Mutating a minibinder against a bacterial response regulator

A methionine lies among leucines on a helix of the target, a two-component response regulator protein from Cystobacterineae. Aspartates border this nonpolar patch, and a proline-containing loop runs beside it.

Target sequence: MQRVLVLEDDNDLRSLLCDMLLLSGAKSCVSVRSFEDLRRQQEQVPECGLALLDVNLGAGRPSGLDAYHWLRENGFTGRAVFLTGHARSHPVLDQARDLANARVMTKPVGAKDVMALVRELDAPSAS

Starting 64-residue binder: MSKEFKDLVKKFAEDPNSLSDKEKKALAKELKKDPRSYKVILKEMLKKGSPLEEFIKFMKKEVQ

In silico complex, binder last:
């Protein structure tokens, strides 16, 4: 059972993602709406085994990719999943494909996708 | 929780658009009345693999 992190600026989606992750077996959920708020949670980062990162956090704001790099610099060793709204050729998504232990998930998010992500963390080899 | 509520939850989780307006209002009434209803719906959504976006739309339109 591991801690999960959700970076998503939409309050309703962020809350529901956390609720679904917890119901699927996550130990706890660190949820933040912005990169600024994420940085305030720095001490929680090393214990996170999964991070769901919205690629688009608003016009003129750092992206989910910026958050990924910051997380890796601050002790995150888990799996990252980028949430995107169908921009297949978006440059950020091309970069995400080459990143270590990272995946891309298209919106809308299904409950089955959330459950699968948590169950993968509970696998015996996930230590 | 009534059998009728649990049947509505299953119907919602399989296809939110299959509910009539009356059925949606009945489901929303239970969500407002009993906080445990939320978790019951989420558990059924996990079982069926329901899209989260449709639940958010329902909550915004019928409950809020």
């Amino acid at each position: 059972m591991q801690r999960v992190l959700v970076l998503e600026d939409d309050n309703d989606l962020r809350s529901l993602l956390c609720d679904m992750l917890l119901l699927s077996g996550a130990k706890s959920c660190v949820s933040v709406r912005s990169f600024e708020d994420l940085r305030r949670q720095q001490e929680q980062v090393p214990e996170c085994g999964l991070a769901l990162l919205d690629v688009n956090l608003g016009a003129g704001r750092p992206s989910g990719l910026d958050a990924y790099h910051w997380l890796r610099e601050n002790g995150f060793t888990g799996r990252a999943v980028f949430l995107t709204g169908h921009a297949r050729s978006h440059p950020v998504l091309d970069q995400a494909r080459d990143l270590a232990n990272a995946r891309v998930m298209t919106k809308p998010v299904g409950a089955k996708d959330v459950m699968a992500l948590v169950r993968e963390l509970d696998a015996p080899s996930a230590s | 929780m009534s059998k009728e509520f649990k049947d509505l939850v299953k119907k919602f989780a399989e296809d939110p658009n299959s509910l009539s307006d009356k059925e949606k209002k009945a489901l929303a009434k239970e969500l407002k009345k009993d906080p445990r209803s939320y978790k019951v719906i989420l558990k059924e959504m996990l079982k069926k693999g329901s899209p989260l976006e449709e639940f958010i739309k329902f909550m915004k339109k019928e409950v809020q």

All structures and outcomes here are a model's predictions, and none comes from an experiment. The binder meets the site with its third and fourth helices and the loop between them. Each candidate adds mutations to the incumbent, the best binder so far, and is judged against it. Residues belong to the binder unless marked as the target's.

The first candidate combines G49→D and L52→F. Loop residue G49 grazes target A111 and K112, while L52, on helix 4, nestles among target L16, L17, M20 and V109 through A111. The candidate is far less likely to bind, by the model, and has no reliable placement. Phenylalanine may be too bulky here, though the aspartate could share the blame.

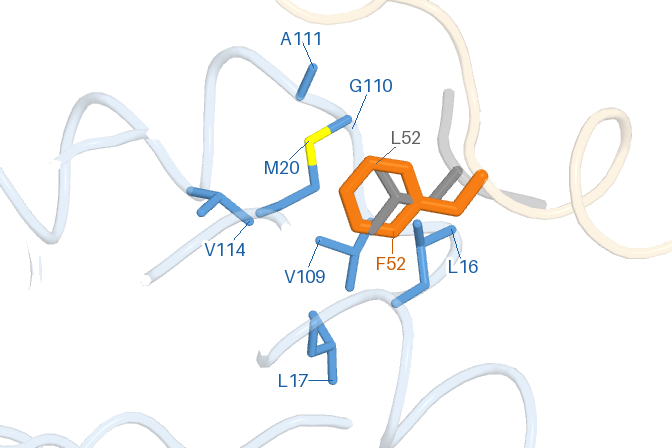
L52→F near target L16, M20 and V109, with the old side chain gray, the new one orange and target residues blue. Dashes in these pictures mark polar contacts in a single prediction; the text goes by what most predictions agree on, which may be fewer bonds.

On helix 3, K43→L changes a lysine that brushes target L23, and L46→Y a leucine resting on target M20, L23 and A111. The modelled interface deteriorates. L43 makes no lasting contact and Y46 lies against target M115 instead, suggesting that the ring fits the leucine's place poorly.

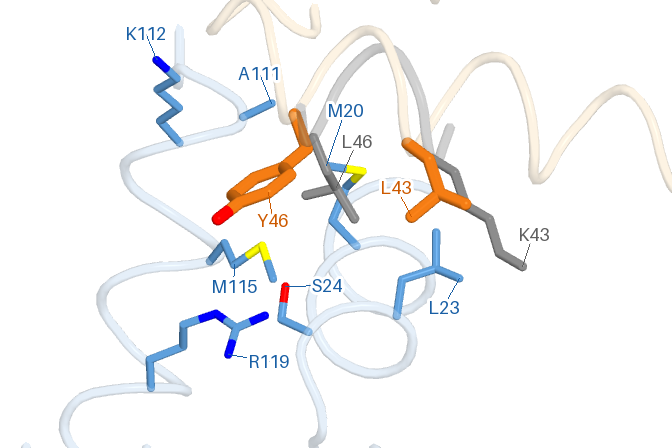
L46→Y and K43→L near target M20, L23 and M115.

K39→M alters a contact with target L23, while I56→L reshapes a helix 4 side chain touching target D12, L13 and L16. Predicted binding is essentially unchanged, so the incumbent stays. Both replacements keep the same partners, which probably explains the tolerance.

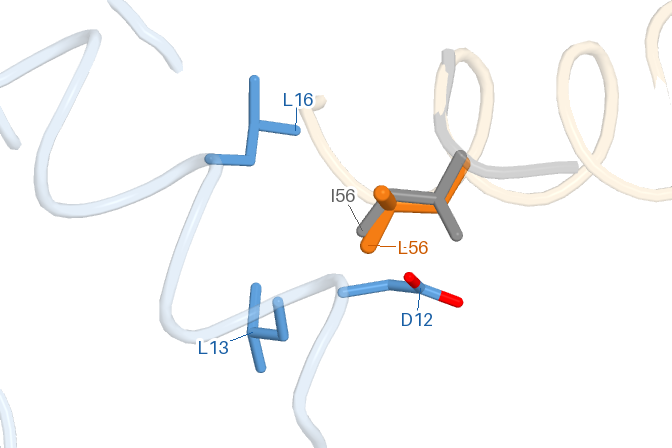
I56→L beside target D12, L13 and L16.

L46→Y is next paired with G49→D, replacing the leucine on target M20, L23 and A111 and the glycine near target K112. The pair is inferior by the score. Y46 hydrogen-bonds to target R119, and D49 to the backbone of target A111 and K112. These bonds apparently cannot repay the packing lost on target L16, L17 and M20.

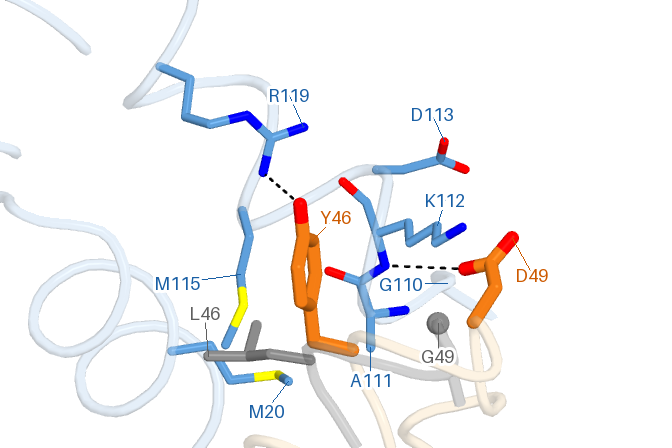
L46→Y and G49→D near target K112, M115 and R119.

P51→D changes a loop proline skimming target V109 and G110, and L52→A shortens the leucine lodged against target L16, L17 and M20. Binding is predicted to be much weaker, with no dependable bound arrangement. Alanine plausibly leaves a nonpolar hollow unfilled, and losing proline may loosen the loop.

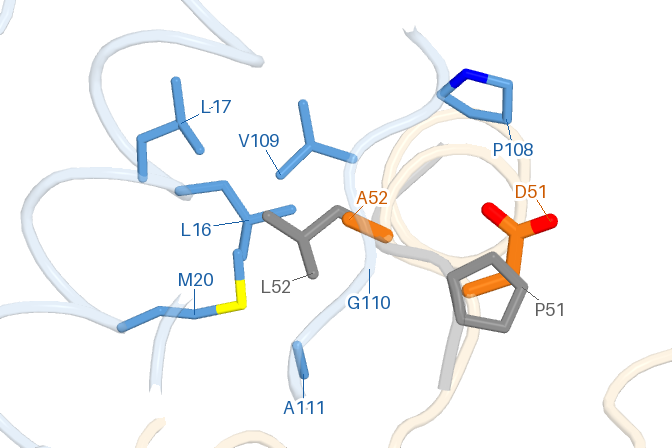
L52→A and P51→D near target L17, M20 and V109.

V9→A lies on helix 1, with no stable target contact, and accompanies K43→Q at the fringe of target L23. The modelled interface improves, and this candidate becomes the incumbent. Q43 now settles against that leucine, perhaps more easily without a charge, but its share cannot be separated from that of A9.

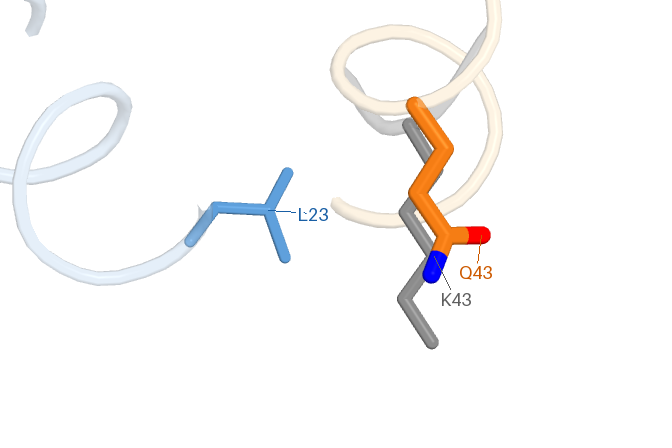
K43→Q beside target L23.

E53→Y and I56→Y put rings on helix 4, where E53 touches target P108 and I56 meets target D12, L13 and L16. They are expected to hurt greatly. Y53 keeps the proline contact and Y56 hydrogen-bonds to target D10, but position 56 leaves target L16 and L52 loses target A111. The added bulk may displace the helix.

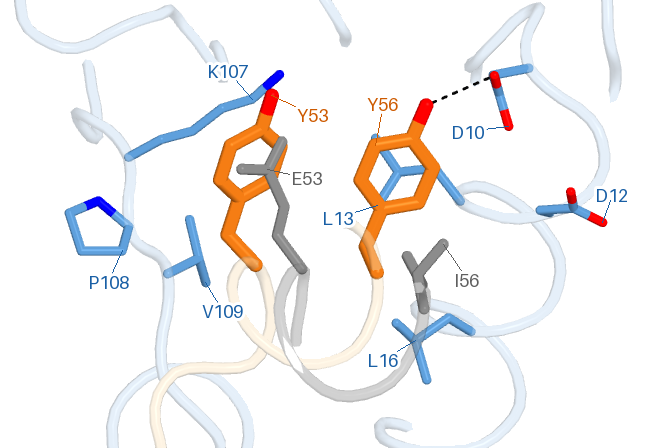
I56→Y and E53→Y near target D10, D12, L13 and P108.

S50→I and L52→M change residues whose backbones hydrogen-bond to target A111 and V109, respectively. By the score, the result is far inferior. Both bonds survive, and M52 keeps most of the leucine's neighbors, trading target A111 for V114. The contacts do little to explain so large a loss.

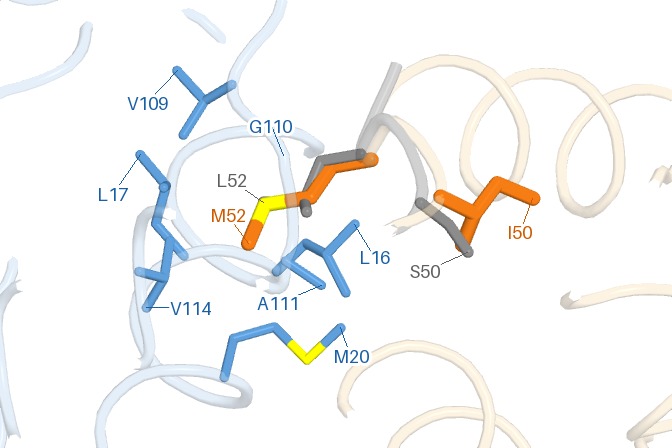
L52→M and S50→I near target V109, A111 and V114.

L52→V trims the leucine facing target L16, L17 and M20, while K60→I removes helix 4's salt bridge to target D12. The model finds binding much less likely and settles on no clear pose. Shorter reach and a missing charge pair could both contribute.

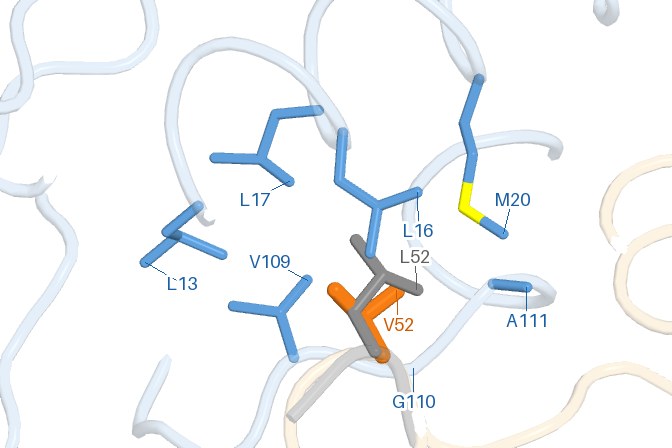
L52→V among target L16, L17, M20 and V109.

In helix 3, L42→W enlarges a residue lying across target L16, D19, M20 and L23, and M45→V shortens one just reaching target M20 and A111. The modelled interface deteriorates sharply, leaving the binder's position uncertain. Tryptophan may not fit between the facing helices.

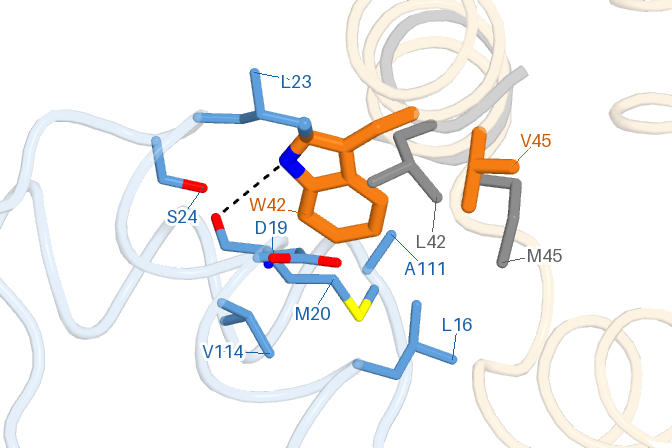
L42→W and M45→V near target L16, D19, M20 and L23.

L42→W, over the same patch, now comes with S50→H at the loop's backbone link to target A111. This candidate is predicted to bind far more weakly, and again no trustworthy pose emerges. Suspicion falls on the shared tryptophan, although it is not tested alone.

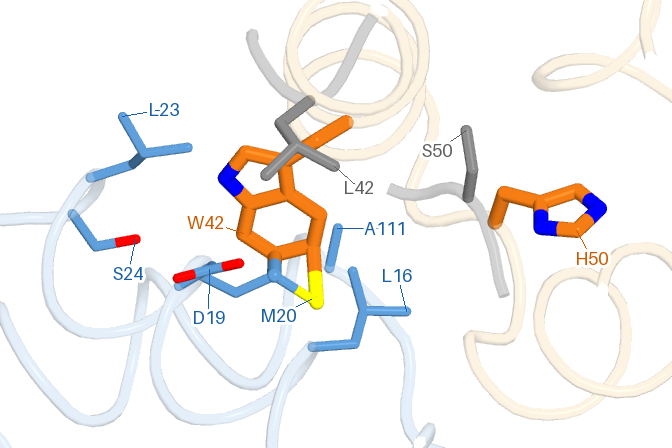
L42→W and S50→H near target M20, L23 and A111.

I56→L, facing target D12, L13 and L16, is joined by K60→N at the salt bridge to target D12. Together they are expected to hurt. L56 keeps its partners, whereas N60 has no persistent contact. Since L56 is tolerated alongside M39, the lost salt bridge is the likelier cause.

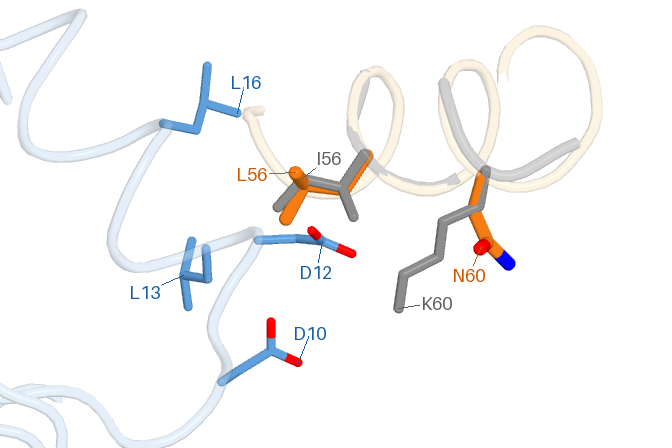
I56→L and K60→N near target D10, D12 and L13.

L46→I moves the branch point of a side chain on target M20, L23 and A111, and I56→V shortens one on target D12, L13 and L16. Predicted binding tightens, and both mutations pass into the incumbent. I46 keeps target M20 and L23 while reaching M115, and V56 releases target L16. Elsewhere P51 meets target P108 and E53 meets target V109, so modest reshaping may seat the binder closer to that loop.

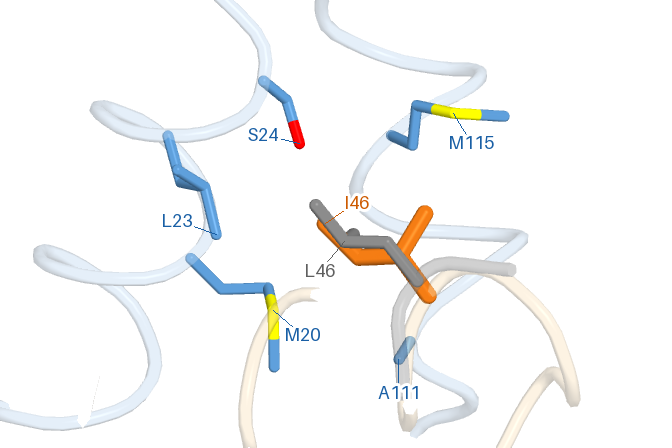
L46→I near target M20, L23 and M115.

Y38→K replaces a helix 3 tyrosine that leans on and hydrogen-bonds to target D19, and Q64→I replaces the terminal glutamine bonded to target D12. The candidate is markedly inferior by the score. K38 forms a salt bridge with target D19 and a hydrogen bond with target S15, but I64 disengages and packing on target L13, M20 and L23 thins. Those losses seem to outweigh the new polar bonds.

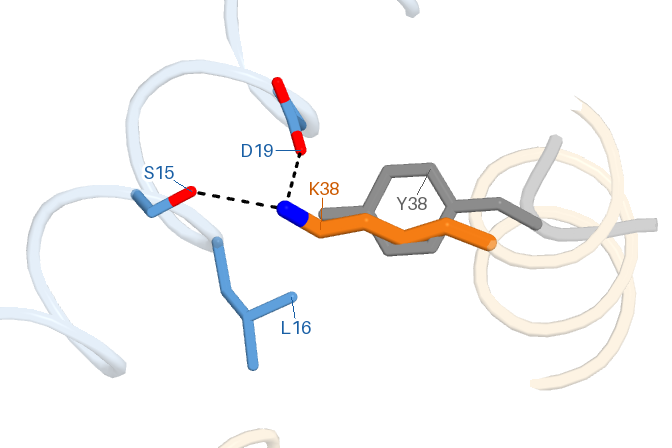
Y38→K beside target S15, L16 and D19.

E53→H alters the glutamate that lies along target P108 and hydrogen-bonds to the backbone of target V109, while F55→I takes a ring off target L16. Binding becomes far less likely, by the model, and no convincing complex forms. Helix 4 may be losing support on both sides.

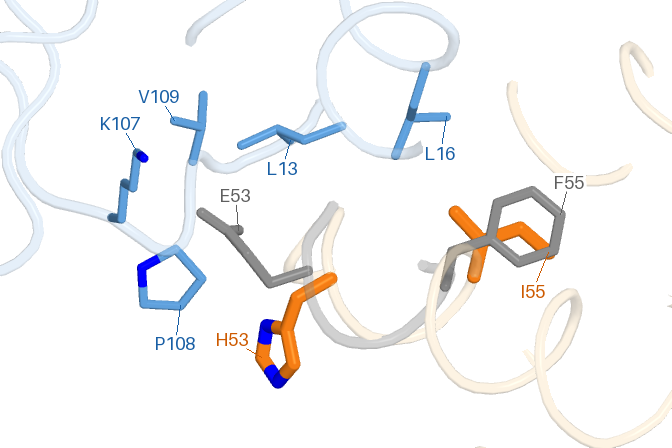
E53→H and F55→I near target L16, P108 and V109.

K39→L and E53→S shorten side chains that reach target L23 and the target's P108–V109 stretch, respectively. A steep deterioration of the modelled interface follows. Both replacements scarcely reach the target, and P51 and L52 lose packing on that same stretch. Side-chain length probably matters at one or both positions.

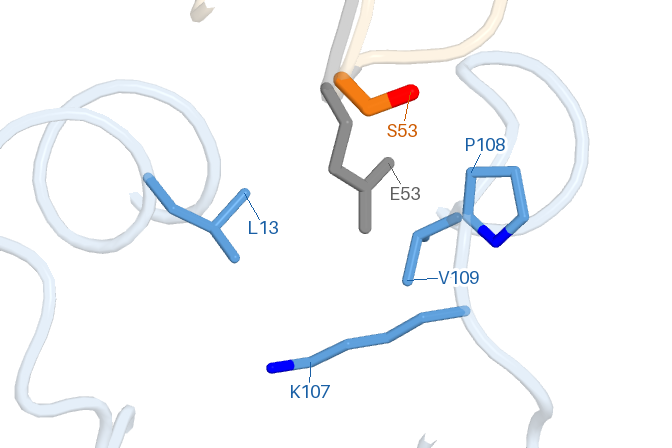
E53→S near target K107, P108 and V109.

L42→K and I46→F change neighbors that both cover target M20 and L23. The prediction is for much weaker binding. K42 forms a salt bridge with target D19 and F46 adds target S24, but Y38 loses target D19 and K39 loses target L23. The lysine may compete with Y38, while the ring may crowd the helix.

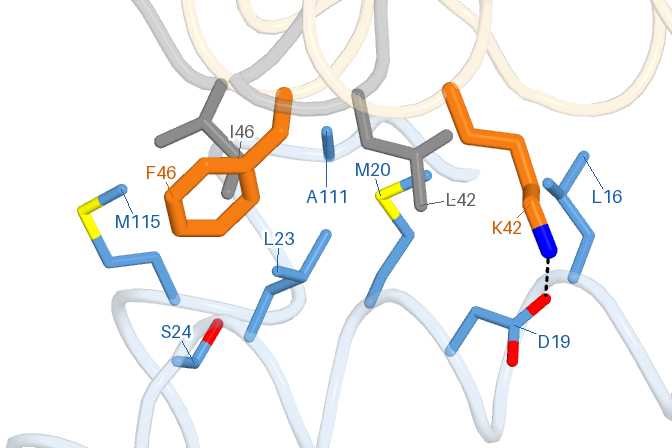
I46→F and L42→K near target D19, M20, L23 and S24.

I41→M on helix 3 and V63→L in the tail affect residues with no sustained target contact. This candidate is superior by the score and takes over as incumbent. Neither new residue engages the target, yet E53 gains target K107, and M59 meets target L16 as L42 leaves it. Repacking within the binder is a possible cause, though the contacts do not establish it.

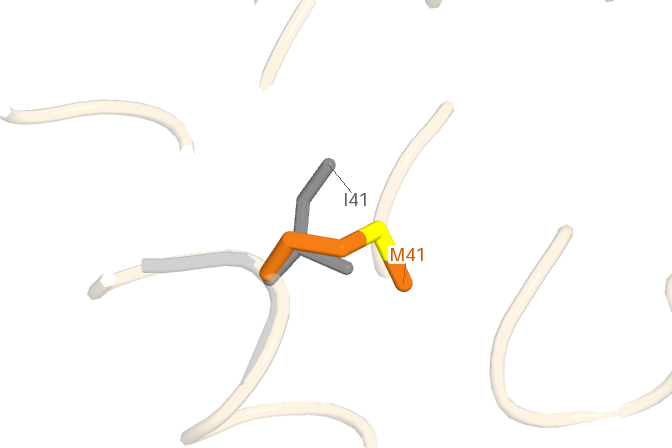
I41→M, with no target residue near enough to be drawn.

That incumbent is the best design overall. It carries V9→A, I41→M, K43→Q, L46→I, I56→V and V63→L, has a confidently modelled interface, and is predicted to bind far more tightly than the start.

Final sequence: MSKEFKDLAKKFAEDPNSLSDKEKKALAKELKKDPRSYKVMLQEMIKKGSPLEEFVKFMKKELQ

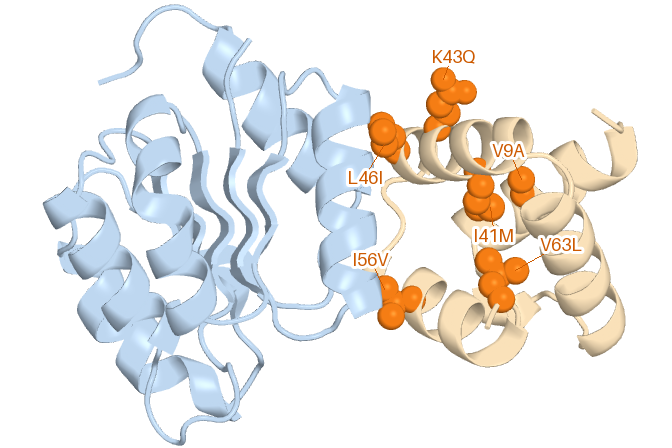
The final complex, with the target pale blue, the binder pale orange and side chains that differ from the start as orange spheres.

For this target, the predictions favor medium-sized aliphatic side chains over the nonpolar patch. Leucine 52 sits at the center against target L13, L16, L17 and M20, and every candidate replacing it fares much worse, though always with a second mutation. L42, M45 and I46 cover target M20, F55 and M59 cover target L16, and position 56 suits valine or a similar aliphatic residue.

Around that core, the model prefers tyrosine at 38 for target D19, a long side chain at 39 for target L23, glutamate at 53 along the target loop, and lysine at 60 for target D10 and D12. The backbones of S50 and L52 hold target A111 and V109. The predictions argue against aromatic rings at 42, 46, 52 and 56, against removing the charge at 60, and against gaining polar bonds at the expense of nonpolar packing.